The target is the anti-CBASS protein Acb1 from Rhodovulum.

Target sequence: MDHTAGRCPFAAQRETHSGVHPLHLRRSILNREILRPVLRQLGLGTMPDDPHVTLAHSLAPVDWGLKVFAPDPHRIAITPQRPRFERGAAGGVDLVFGAPELEARWQALRDAGAVWDLPPFVPRVAFGPAPAELPSICFFAGPVLFGPEWRATPGCVGADAPHHPAKA

Starting nanobody sequence: EVQLVESGGGVVQPGRSLRLSCAASGFTFSSSPMHWVRQAPGKGLEWIGWISPDGTTKYNPSLKSLVTISRDDSTNTLYLQMNSLRAEDTAIYYCARSTDYYGNGEFLRWGKGTLVTVSS

Backbone model:
Amino acid sequence: MDHTAGRCPFAAQRETHSGVHPLHLRRSILNREILRPVLRQLGLGTMPDDPHVTLAHSLAPVDWGLKVFAPDPHRIAITPQRPRFERGAAGGVDLVFGAPELEARWQALRDAGAVWDLPPFVPRVAFGPAPAELPSICFFAGPVLFGPEWRATPGCVGADAPHHPAKA
Amino acid sequence: EVQLVESGGGVVQPGRSLRLSCAASGFTFSSSPMHWVRQAPGKGLEWIGWISPDGTTKYNPSLKSLVTISRDDSTNTLYLQMNSLRAEDTAIYYCARSTDYYGNGEFLRWGKGTLVTVSS
């Protein structure tokens, strides 16, 4: 059986308002200039195209018709707590911080039945290649303006594809 | 290199049980949530269940009484026990994980699949 002809579980998961589907929710950072000191500390010259936090990542399907699983249409402003750097996947670096508002939203999604497919939840934004030594102090001060929640479509990699070493 | 290899499929009679395995390599299996999904001929993917690193499970409600997911972190192996098999359980069975990402994407990696045919 040539499973490379098979479908990705997340394929065609867009532009529907109902039904039982996997859930991937993000909020993008709107005031991206706040990240320039962070980029400077990390020695990175390029702003990510869409710096964001992930609030739900559940391959286990949920009922999109339930209000709790609908994307929140409001912007929010967050003061990050205890910002710090951690090494991320594939040689990247993550900006990690506390945000009670984001943590409460994540918990509500979990309580309603979404699973969490990623490492233990802490609000985070992924960046490019990590420097050899991570800075011990992080210049990430708020307020951070996050846009409305939106449903993302995660990438998929079948068994025959090489590991994804880089993500745009 | 990340690899997920399913095995244990074959032809079985209705009412029998079958245990599928997924051998994992190239990542820290003990810290990764894992899924089982299946695809019957001519149908879309159906989520079967999920297991967290600490062993907590969640199942598709329509399959809950028929399946059990377990993991053995010492051998990097994920298991799917299926009981009381029916003809509608004929499908290719896949294990899957979410992979962390760099930049803007989370990626789901999935195996080649193993075919289970339930036929009298």

Every structure and every effect on binding described here comes from computation, not from experiment.

Is the nanobody's L108D variant expected to keep, gain or lose binding to Acb1?

It is likely to lose a great deal. In CDR3, L108 nestles against target P9, F10, L59 and C156, while its backbone hydrogen-bonds with G155 and V157. With aspartate there, no reliable binding arrangement emerges, probably because a charge is costly to bury in this greasy patch. The starting sequence remains the working design, the best so far and the basis for the next trial.

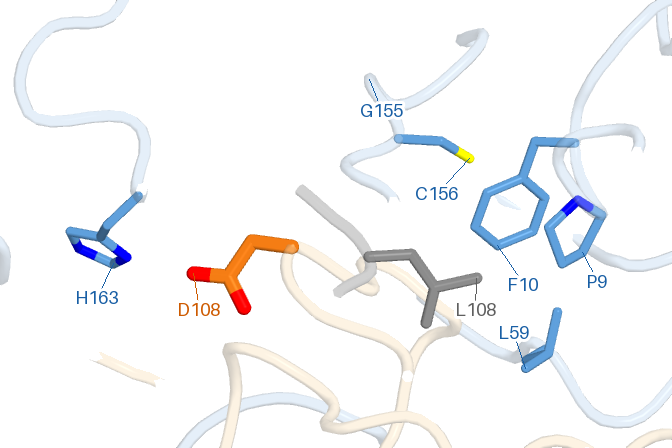
L108D overlaid on the earlier pose near target P9, F10, L59 and C156, with the old side chain gray, the new one orange and target residues blue. In every panel, a dashed line is a polar contact in that particular model; the text counts only contacts that most of the models share.

How is predicted binding affected by G105D?

It isn't, really. G105 in CDR3 only grazes target R26, whereas aspartate forms a salt bridge with it. The cost of drawing both charges away from water may cancel their attraction. The mutation is not kept.

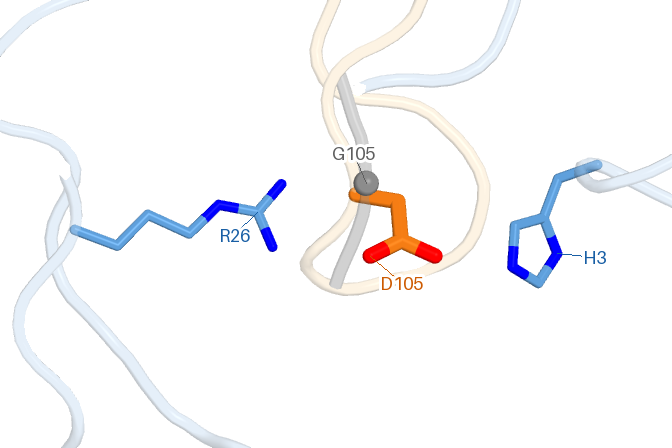
G105D beside target H3 and R26.

Is the P33M variant predicted to bind less well than the working design?

Yes, far less well. P33 in CDR1 rests against target D117, and the methionine variant cannot be placed on Acb1 with confidence. Proline's compact ring may suit the space or help shape the loop, and it stays.

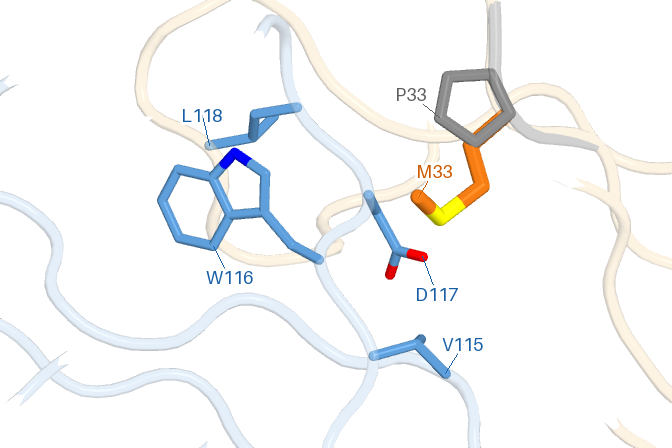
P33M overlaid on the earlier pose, with target V115, W116, D117 and L118.

Does modelled binding survive R109M intact?

Yes, intact. R109 in CDR3 lies against target V157 and H163 and hydrogen-bonds to the histidine. Methionine retains only the V157 contact, which suggests H163 is dispensable, although other changes, including a new hydrogen bond from binder S98 to target H57, could compensate. The working design keeps arginine.

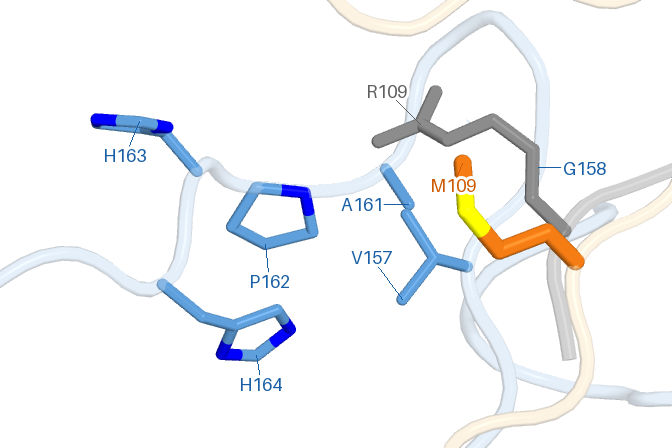
R109M near target V157, G158 and H163.

Should we expect H35L to keep, gain or lose binding?

A large loss is likely. H35 in CDR1 touches target L59 and D117 and hydrogen-bonds to the aspartate. Leucine's side chain cannot make that bond, and the variant finds no convincing fit. Leaving D117 without this polar partner is a plausible cause, and histidine stays.

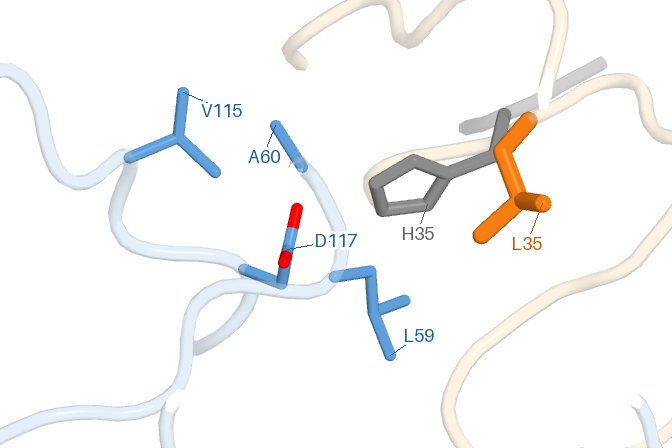
H35L with target L59, A60, V115 and D117.

What do G103S and N104G together do to predicted binding?

Very little. In CDR3, G103 brushes target H52 and A126, and serine brushes only A126. Glycine at 104 gives up a backbone hydrogen bond to target R26, while binder K112 gains contact with target A159. The effects may be small or may offset each other, and neither mutation is kept.

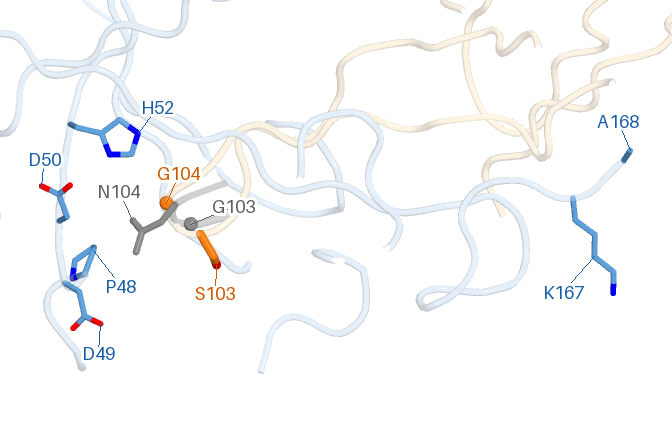
G103S and N104G with target P48, D49, D50 and H52.

Is a variant with P53Y and Y101D expected to bind less well than the working design?

No, it is expected to bind better. P53 in CDR2 has no lasting target contact, but tyrosine reaches target P119 and P120. In CDR3, aspartate at 101 loses the tyrosine's hydrogen bond to target H52 and finds no steady partner. Aromatic rings stack well on prolines, which could explain the gain, but this trial cannot separate the mutations. Both enter the working design.

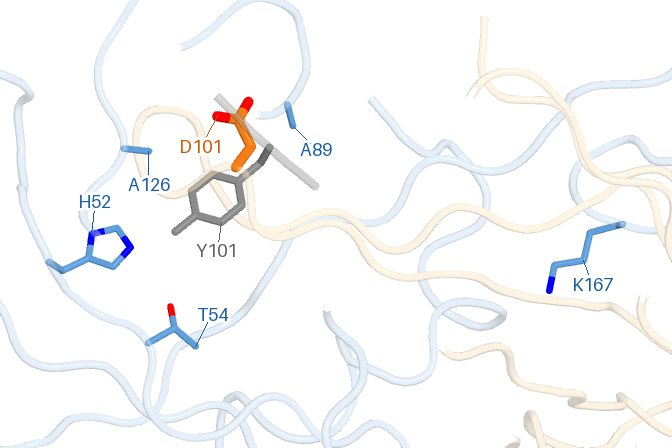
Y101D with target H52, T54, A89 and A126.

Does predicted binding hold up under G105R?

Yes, much as before. Like glycine, arginine only skims target R26, while binder Y102 and E106 gain contacts with target P129 and T54, respectively. Since neither charge at 105 changes the outcome, the position seems permissive. Glycine stays.

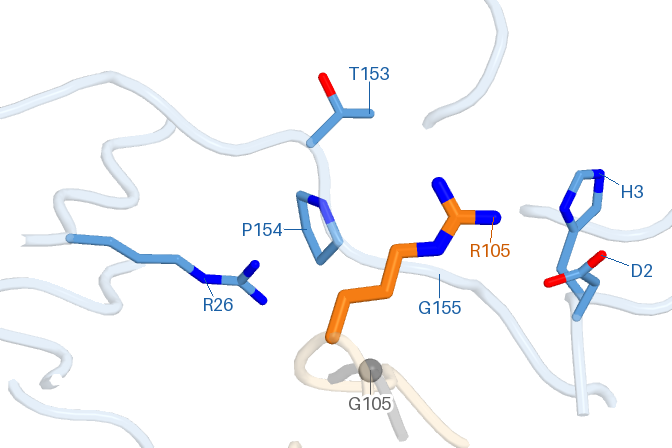
G105R near target R26, T153, P154 and G155.

With Y53 and D101 in place, is P33M expected to keep, gain or lose binding?

It is likely to lose binding. Methionine preserves proline's contacts with target D117 and L118 and adds P119, and binder W110 now meets target C8. The added contacts do not explain the loss, which may instead reflect a less rigid CDR1. Proline is retained.

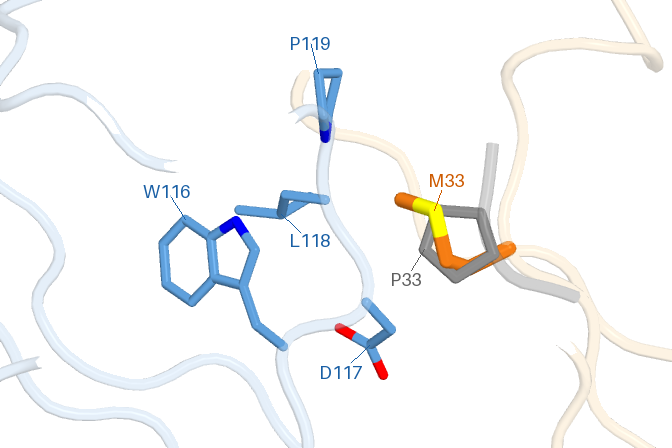
P33M with target W116, D117, L118 and P119.

How does computed binding respond to Y102S?

Hardly at all. Y102 in CDR3 leans on target A126, which the smaller serine scarcely reaches, and the nanobody shifts on the target. The ring appears unnecessary, perhaps because the new placement makes up for it. The working design is unchanged.

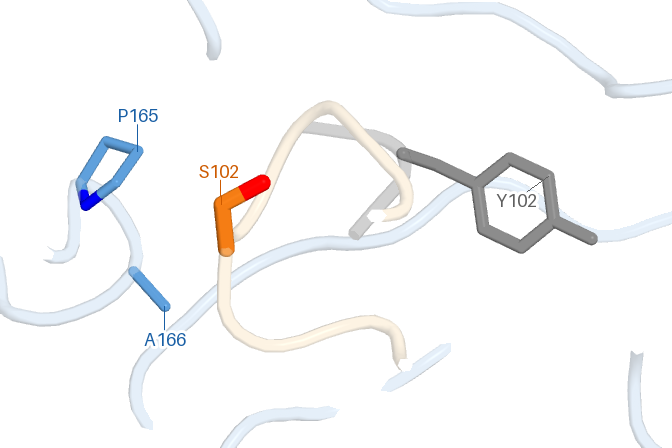
Y102S, with the earlier binder overlaid on the new pose, near target P165 and A166.

Does the E106F variant bind less well than the working design in the prediction?

No, about as well. E106 in CDR3 forms a salt bridge with target R26 and a hydrogen bond to T54. Phenylalanine gives these up but lies against target H24, R26, H57, A152 and P154, and keeps the backbone bond to G155. Binder W110 loses a backbone bond to target V157. Broader packing may balance the lost polar bonds, and glutamate stays.

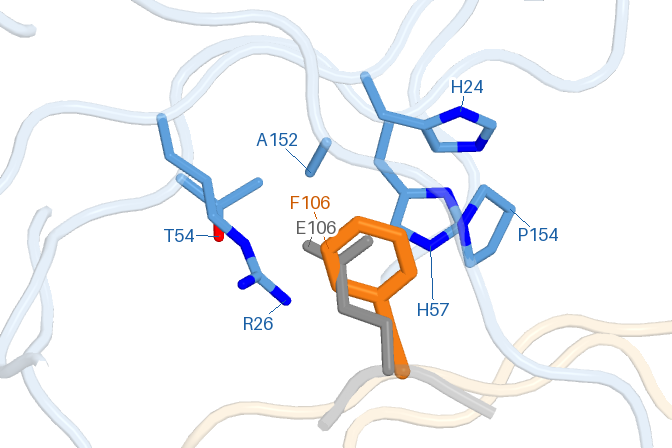
E106F among target H24, R26, T54, H57, A152 and P154.

Is binding expected to survive S98I intact?

Yes, and it is predicted to improve. S98 in CDR3 touches only target D117, whereas isoleucine also reaches H57 and L118, probably filling space that serine leaves open. Elsewhere, binder W50 gains a hydrogen bond to the backbone of target W116, while binder H35 and L108 lose packing against target D117 and F10, respectively. S98I joins the working design.

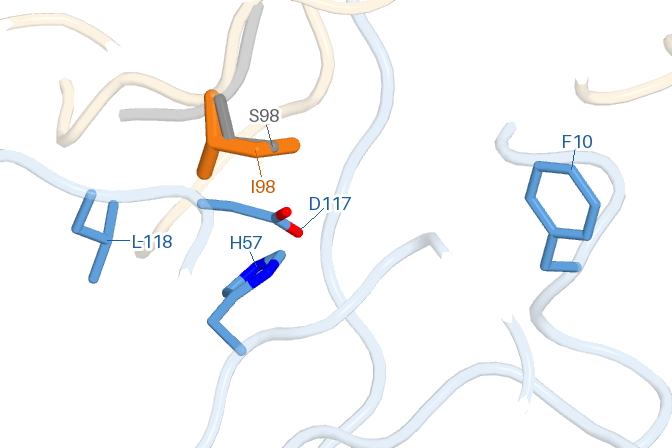
S98I with target F10, H57, D117 and L118.

Is F107R likely to keep, gain or lose binding?

It is likely to gain. F107 in CDR3 lies along target G155, C156 and V157. Arginine keeps G155 and V157, and the binder's framework residue W110 picks up contact with V157. These contacts do not clearly explain the gain, though arginine may better suit a partly exposed site. The mutation is carried forward.

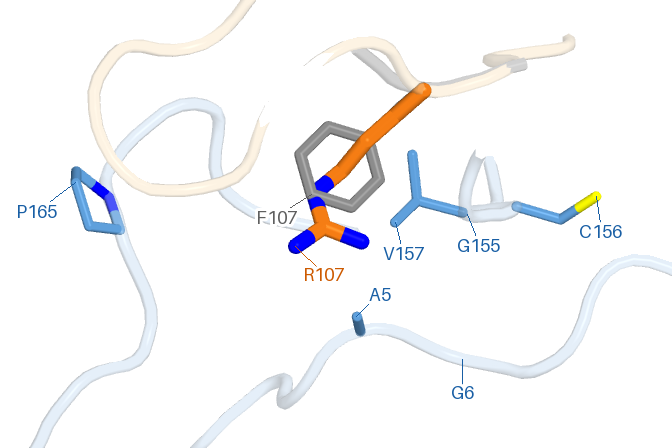
F107R beside target G155, C156 and V157.

How is modelled binding affected by P33Q?

Negatively. Glutamine hydrogen-bonds to the backbone of target W116 and L118 and still touches D117, but loses proline's packing on L118. Binder W50 also loses its bond to target W116, and binder Y53 its contact with target P119. As with methionine, a longer, flexible side chain seems a poor substitute for the ring, so proline stays.

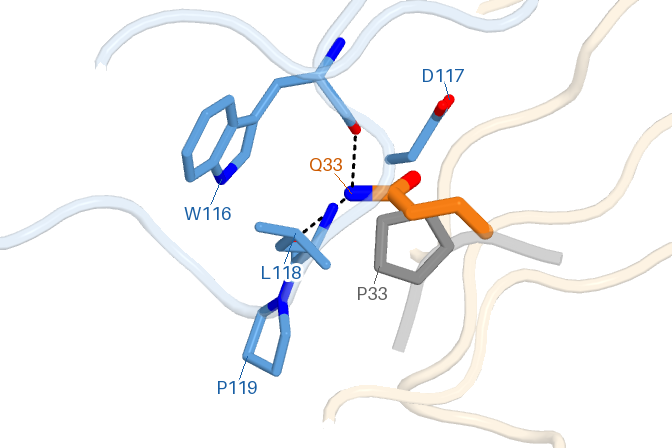
P33Q with target W116, D117, L118 and P119.

Is the D100R variant predicted to bind more weakly than the working design?

No, the prediction is for stronger binding. D100 in CDR3 makes only glancing contact with target A89 and A126, while arginine settles against target R124. Charge alone would argue against this pairing, but arginines can stack their flat ends, and that packing may outweigh the repulsion. D100R enters the working design.

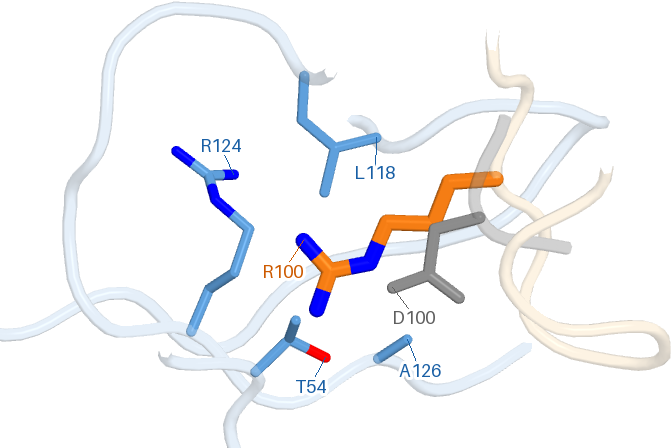
D100R with target T54, L118, R124 and A126.

Does predicted binding come through R107M intact?

Yes, essentially unchanged. Methionine keeps arginine's contacts with target G155 and V157 and adds C156. The earlier gain at 107 therefore seems not to need a positive charge, and may come from exchanging a bulky ring for a flexible chain. Arginine is retained.

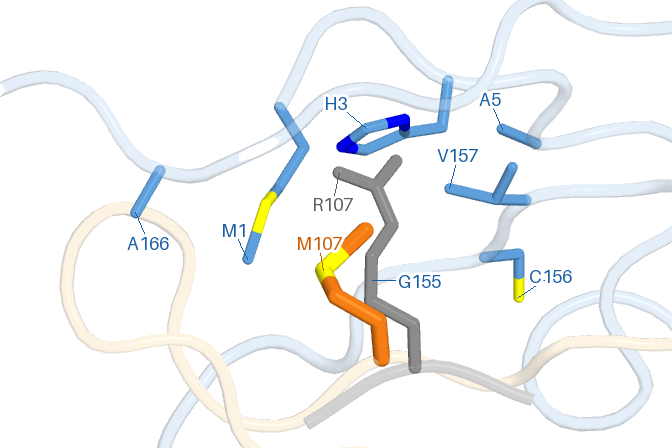
R107M near target G155, C156 and V157.

Which design comes out best overall?

It carries P53Y, S98I, D100R, Y101D and F107R. It is predicted to bind far better than the starting nanobody, with a confidently modelled interface.

Its sequence: EVQLVESGGGVVQPGRSLRLSCAASGFTFSSSPMHWVRQAPGKGLEWIGWISYDGTTKYNPSLKSLVTISRDDSTNTLYLQMNSLRAEDTAIYYCARITRDYGNGERLRWGKGTLVTVSS

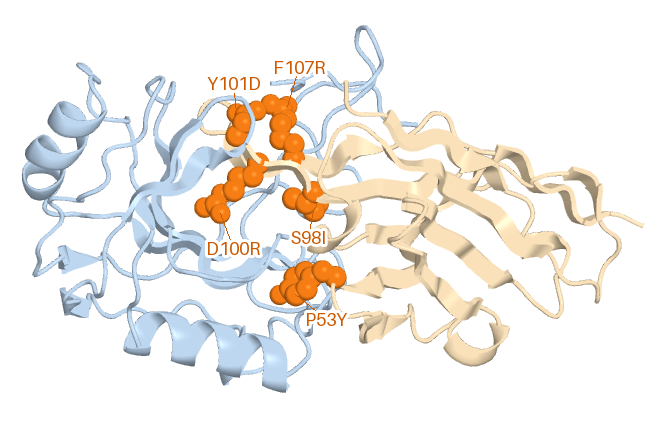
The whole final complex, with Acb1 pale blue, the nanobody pale orange and side chains that differ from the start as orange spheres.

What does Acb1 want from a binder?

The predictions favor a compact proline at binder position 33 and a hydrogen-bonding histidine at 35, both facing target D117. They also favor a hydrophobic leucine at 108 against target F10 and L59, its backbone paired with G155 and V157. Around these anchors they prefer a branched nonpolar side chain at 98, arginine at 100 beside target R124, and flexible arginine or methionine at 107. Tyrosine at 53, against target P119 and P120, is favored in combination with aspartate at 101.

Binder positions 102 to 106 and 109 tolerate the mutations tried, without predicted benefit. The predictions argue against aspartate at 108, leucine at 35 and long, flexible side chains at 33, and against assuming that an added salt bridge or hydrogen bond makes a better design.